The target is an archaeal putative snRNP Sm-like protein.

Target sequence: MMDTQRPLDALGKSINTNVTVYLKDGKLVKGRLKAYDLHMNVALENAKIESDEEKEFPMLVVRGDNVLYVSL

Starting binder sequence: SAAEQQEAADFHIAVVERLKENGEIDQLLGGTIIIEMIAALQGIEDPEELRRLAREAARRILRKHGLSLPPEFDQ

In silico complex, binder last:
């Protein structure tokens, strides 16, 4: 019953699509979802942090413990 | 530097995609492996080291999971 696989199924269907990752500190990261694991760590290609200062990353790993939710 | 990091990440992603196409791993294991490979290159600034270590990390991490680098990536 305490199964995390249902959110992971949605992530699996969204591989290679652009997603928005909402961080617990209020920042947003947009990028193309290239990888995820069972801890909700995600790798985003061409990632852009859209908070107070825009930054771009060719590949950014966002740690799962910082993720509030992912908009697919 | 950013270009070399993208190239290394693209290499790791391509390796995992090939293994998924071959039916050797599934989506979740593929994601775990990609994350491990990209993390293994943190702090590497030398372009020559980055290219070499990308291949070495791929071999080491794949072997940890009972896998091997597909022949087209192993030079």
């Amino acid at each position: 019953m305490m199964d995390t696989q249902r959110p992971l199924d949605a992530l699996g269907k969204s591989i290679n699509t652009n997603v928005t990752v909402y961080l617990k500190d209020g920042k947003l990261v947009k990028g193309r979802l290239k990888a995820y694991d069972l801890h909700m760590n995600v790798a985003l290609e061409n990632a852009k942090i859209e908070s107070d200062e825009e930054k771009e990353f060719p590949m950014l790993v966002v740690r799962g413990d910082n993720v509030l939710y992912v908009s697919l | 530097s950013a270009a070399e990091q993208q190239e290394a990440a693209d290499f790791h992603i391509a390796v995992v995609e090939r293994l998924k196409e071959n039916g050797e791993i599934d989506q979740l294991l593929g994601g775990t492996i990609i994350i491990e490979m990209i993390a293994a290159l943190q702090g590497i600034e030398d372009p020559e080291e980055l290219r070499r270590l990308a291949r070495e990390a791929a071999r080491r991490i794949l072997r940890k999971h009972g896998l091997s680098l597909p022949p087209e990536f192993d030079q």

All structures and binding effects here are computed predictions, not measurements.

What does Q6R, in the binder's first helix, do to the starting design?

Result: Predicted affinity is about level, and the start remains the baseline. Q6 hydrogen-bonds to target E45, whereas R6 bonds to target N46, plausibly an even trade.

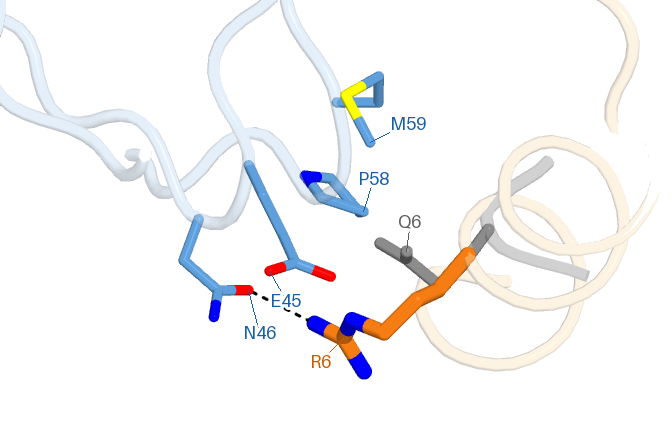
Q6R is shown with the old side chain gray, the new one orange, and target E45, N46, P58 and M59 blue. These views use one predicted model apiece and draw its polar contacts as dashes; the text goes by what most predictions agree on, which may be fewer bonds.

How does I35K, in the second helix, fare?

Result: It ranks worse and is dropped. I35 rests against target strand residues A35, N41, V42 and A43, while the lysine variant cannot be placed reliably. Burying a charge on this patch is probably costly.

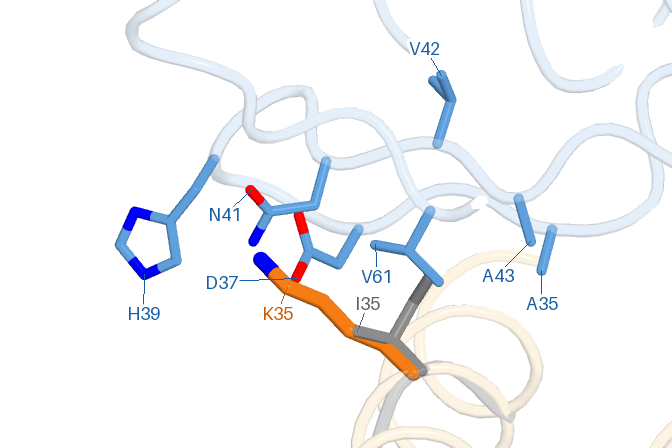
I35K is overlaid on the earlier pose, near target A35, N41, V42 and A43.

What about T32M, a turn earlier in that helix?

Result: The predicted effect is negative, so T32 stays. Threonine only grazes target Y36 and D37. Methionine may be too long here, but it yields no dependable pose to show this.

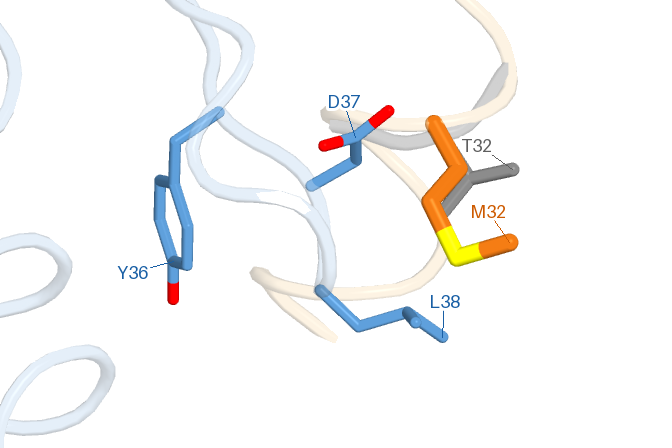
T32M is superimposed on the earlier pose beside target Y36, D37 and L38.

What follows from A2N, at the start of the first helix?

Result: Predicted affinity rises, and A2N enters the baseline. Alanine scarcely reaches P58 in a target loop, while the longer asparagine lies against it, which likely explains the gain.

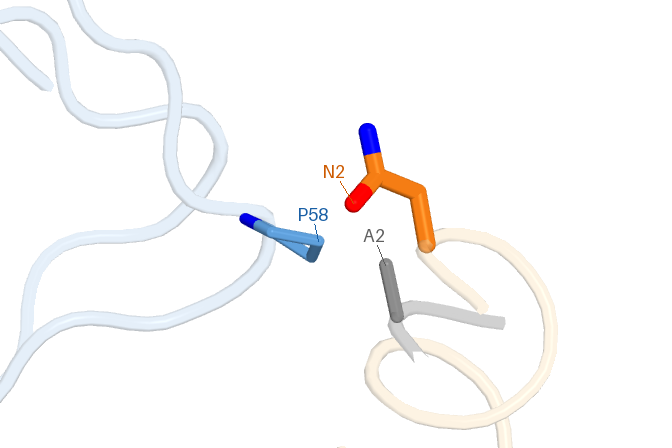
A2N appears beside target P58.

Suppose one step combines F11Y in the first helix with I38L in the second?

Result: The pair outperforms the baseline in silico, and both edits are kept. Neither aromatic residue at 11 keeps steady contact with the target, and leucine at 38 meets target M59 and V61 as isoleucine does. The contacts do not explain the gain, and neither edit can be credited alone.

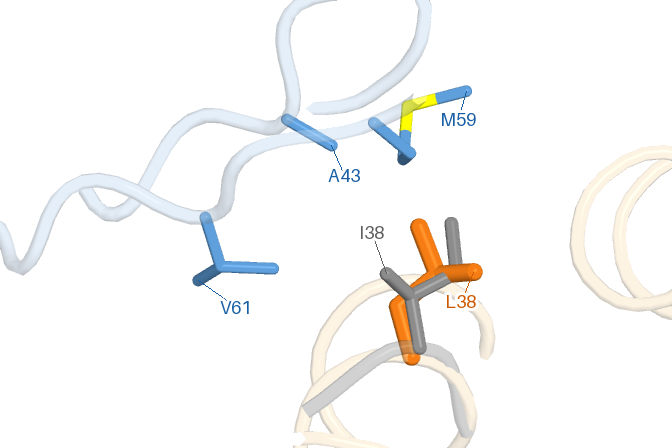
I38L is drawn with target A43, M59 and V61.

What happens when L28Q puts a polar side chain on the second helix?

Result: There is a predicted gain, and Q28 joins the baseline. Leucine leans on target D37 and L38. Glutamine keeps the latter contact and hydrogen-bonds to target Q5, so an amide may suit this partly polar area better.

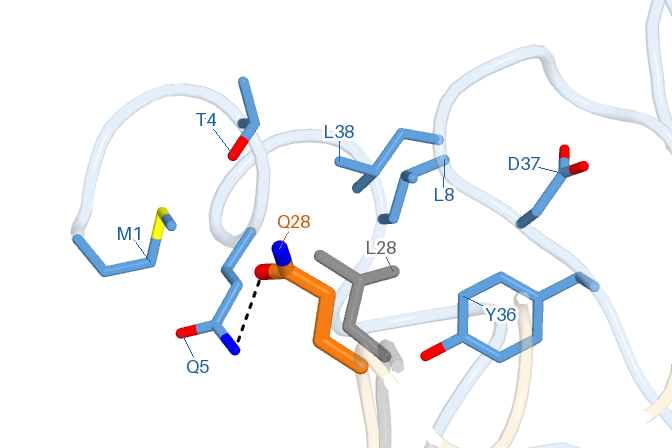
L28Q is shown among target residues including Q5, D37 and L38.

And if N2A now restores the original alanine?

Result: Predicted affinity falls, so N2 is retained. Packing against target P58 dwindles to a glancing touch, supporting the idea that this contact is useful.

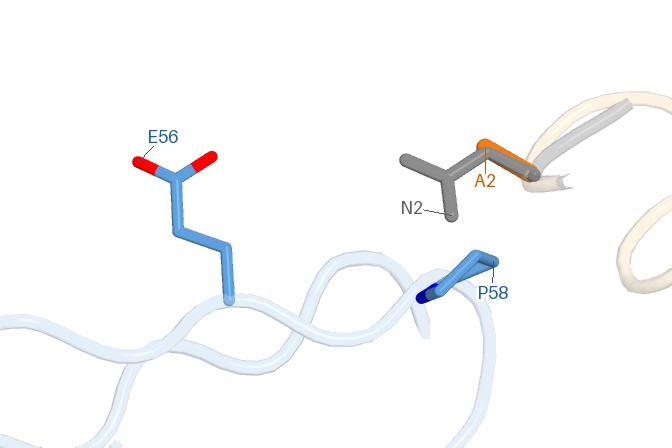
N2A appears with target E56 and P58.

How do A9V in the first helix, I35A in the second and Q42D in a loop act together?

Result: The predicted loss is large, and none is kept. In the baseline, binder A9 touches target M59, I35 covers target A35 to D37 and N41 to A43, and Q42 hydrogen-bonds to the backbone of target V61. The variant has no trustworthy pose. Removing isoleucine's bulk is a plausible cause, but any of these edits could contribute.

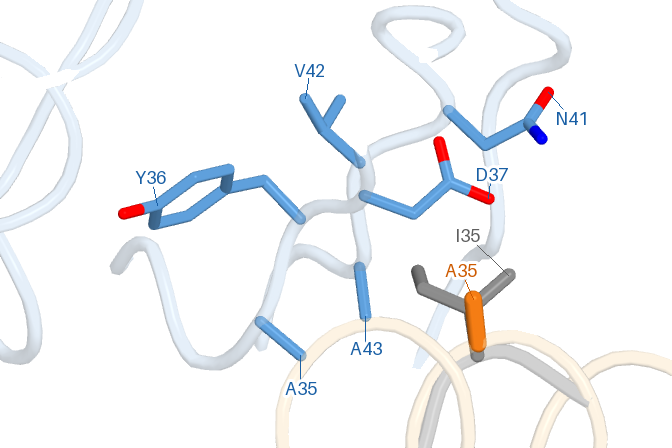
I35A is laid onto the earlier pose by target A35 to D37 and N41 to A43.

What comes of editing second-helix neighbors with I34V and I35F?

Result: The design ranks far worse and is set aside. I34 normally sits against target A35, beside the patch under I35, and the variant's placement is uncertain. Phenylalanine is hydrophobic too, so shape may matter, although shortening residue 34 could also be responsible.

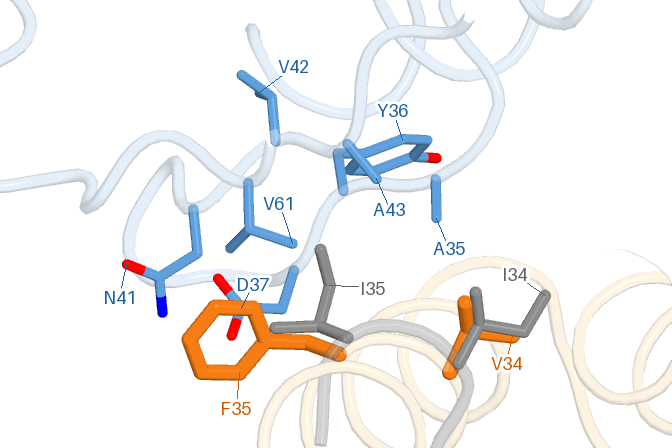
I34V and I35F are drawn with target A35 to D37, N41 to A43 and V61.

What if I13K in the first helix accompanies A39I in the second?

Result: Predicted affinity falls sharply, and the baseline stands. I13 lies along target K34, and A39 just brushes target V61. No reliable pose emerges after the edits. The new lysine might repel K34, or the isoleucine might crowd V61.

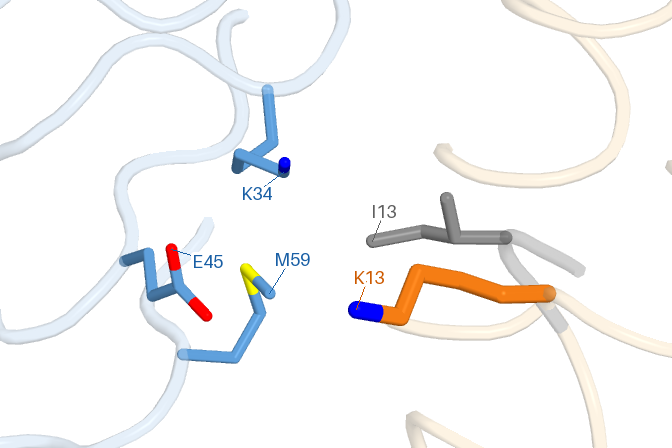
I13K is shown near target K34, E45 and M59.

Does E21A, later in the first helix, matter?

Result: The predicted effect is neutral, and E21 stays. Neither side chain steadily touches the target. The hydrogen bond from binder Q28 to target Q5 disappears, which suggests that it is dispensable.

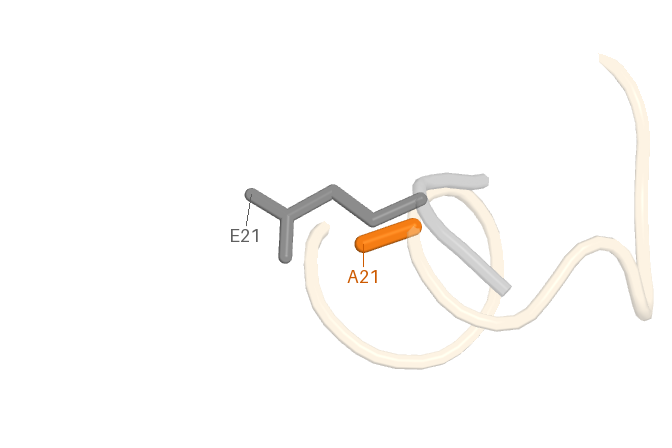
E21A is shown with no target residue near enough to draw.

Does H12A, in the same helix, matter?

Result: It brings a large predicted loss and is discarded. Neither residue has a lasting target contact, but the interface changes elsewhere. Binder Q5 loses its packing with target P58, and binder Q27 and Q28 lose hydrogen bonds to target Y36 and Q5, respectively, although binder L38 gains contact with target V61. Histidine may help hold the binder's helices in position.

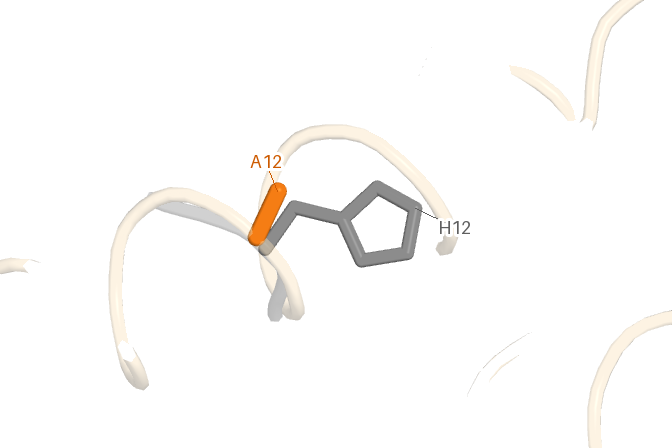
H12A appears without any target residue in drawing range.

How does the second helix take the polar rings of I34Y and I35H?

Result: The variant underperforms heavily in silico, so both isoleucines remain. Their packing around target A35 gives way to an unresolved binding mode. Flat, polar rings may fit poorly where branched aliphatic chains sit, though this step cannot separate the two edits.

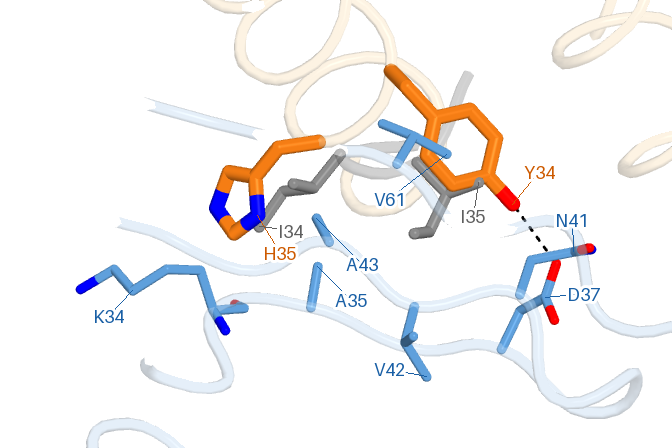
I34Y and I35H are shown with target residues including K34, A35, N41 and A43.

What does A39W, on that same helix, do by itself?

Result: It ranks worse, and A39 is kept. Where alanine hardly meets target V61, tryptophan presses against V61 and R63, while binder Q28 loses its bond to target Q5. That bond also vanishes harmlessly with E21A, so the contacts leave the loss unexplained.

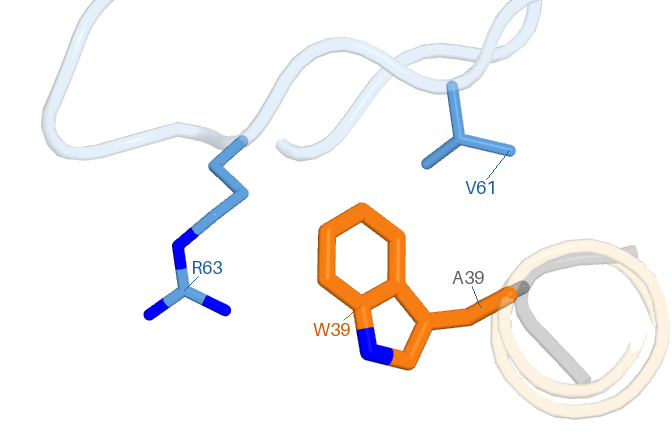
A39W is drawn beside target V61 and R63.

What happens when Q6R is paired with I35V?

Result: The predicted effect is strongly negative, and neither is adopted. R6 again trades target E45 for N46. Valine retains target A35, Y36 and N41 but loses D37, V42 and A43. Binder I13 also leaves target K34, and the hydrogen bonds from binder Q27 and Q28 go. Since Q6R alone is neutral in the starting design, the shorter valine is the likelier cause.

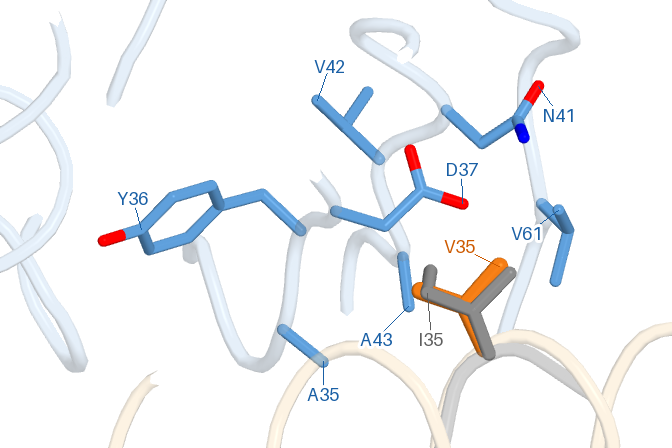
I35V appears with target A35 to D37, N41 to A43 and V61.

And when Q6R comes with I33L in the second helix and A57V in the third?

Result: Predicted affinity rises, and all three enter the baseline. Q6 touches and hydrogen-bonds to target E45. Here R6 forms a salt bridge with E45, lies against it and P58, and hydrogen-bonds to N46, while binder Q28 loses its bond to target Q5. Positions 33 and 57 have no steady target contact before or after. Charge pairing may help, but given the earlier Q6R steps, the companion edits or the changed background may be needed for it.

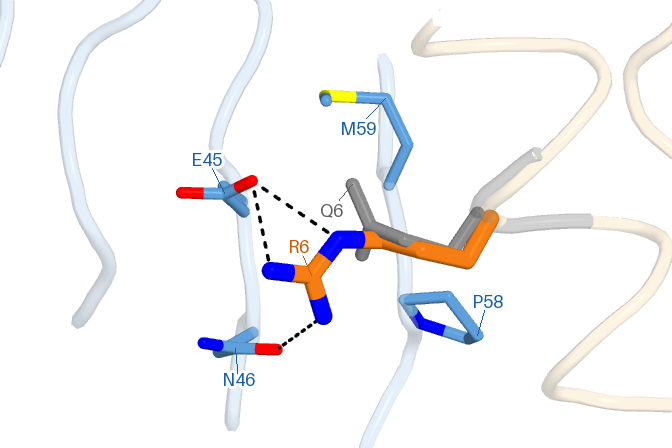
Q6R is drawn with target E45, N46, P58 and M59.

What is the effect of Q28T in the second helix with Q42I in the loop?

Result: The pair ranks far worse, and both glutamines stay. Threonine still meets target L38, but isoleucine loses Q42's packing and backbone hydrogen bond with target V61. Binder L38 gains contact with V61, apparently without compensating. This points toward position 42, without isolating it.

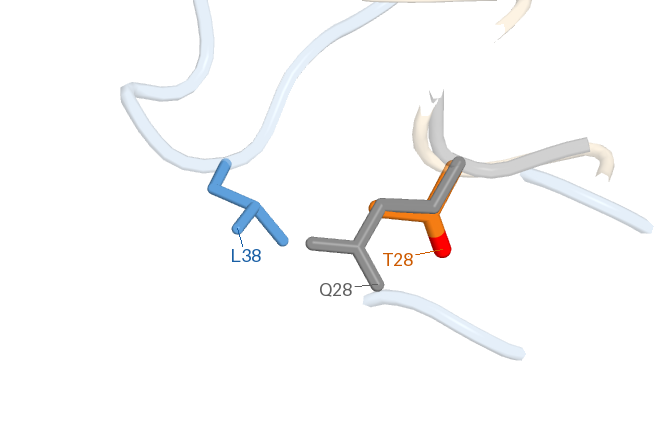
Q28T is shown next to target L38.

What does Q42M do alone?

Result: Predicted affinity falls steeply, so Q42 remains. The variant finds no convincing pose. Methionine is about as long as glutamine but lacks its amide, suggesting that the hydrogen bond to the backbone of target V61 matters.

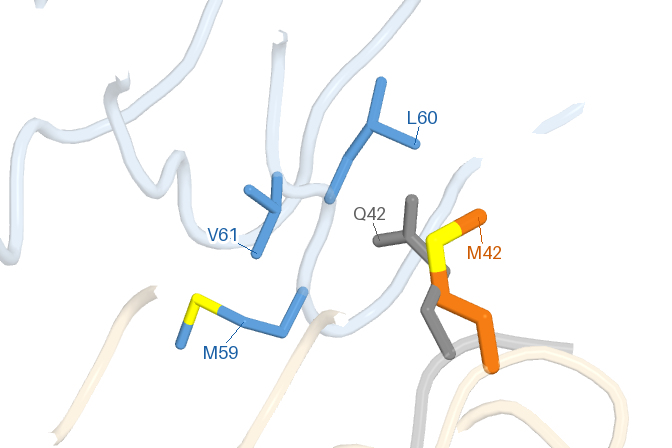
Q42M is overlaid on the earlier pose near target M59, L60 and V61.

The best design carries A2N, Q6R, F11Y, L28Q, I33L, I38L and A57V. It ranks far better than the start, and its interface is predicted with confidence.

Final binder sequence: SNAEQREAADYHIAVVERLKENGEIDQQLGGTLIIEMLAALQGIEDPEELRRLAREVARRILRKHGLSLPPEFDQ

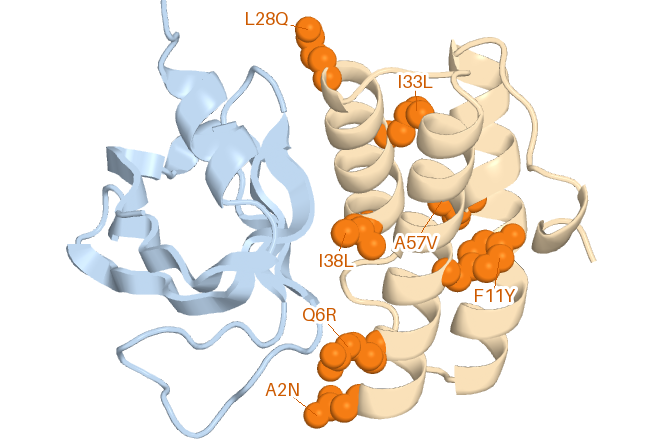
The final complex shows the target pale blue, the binder pale orange, and side chains that differ from the start as orange spheres.

What, then, does this target want from a binder? The predictions favor aliphatic side chains against its strands, above all isoleucine at binder position 35, spanning target A35 to D37 and N41 to A43. Around it, binder I34 meets target A35, binder A9 and L38 meet target M59, and binder I13 meets target K34. They also favor well-placed polar groups: glutamine at 42 for the backbone of target V61, asparagine at 2 against target P58, glutamine at 28 beside target L38 and, in the final background, arginine at 6 paired with target E45.

Every variant that replaces binder I35 or Q42 ranks worse. The predictions likewise disfavor methionine at 32, tryptophan at 39, the I13K and A39I pair, and trimming H12 to alanine, even though that histidine makes no steady contact with the target.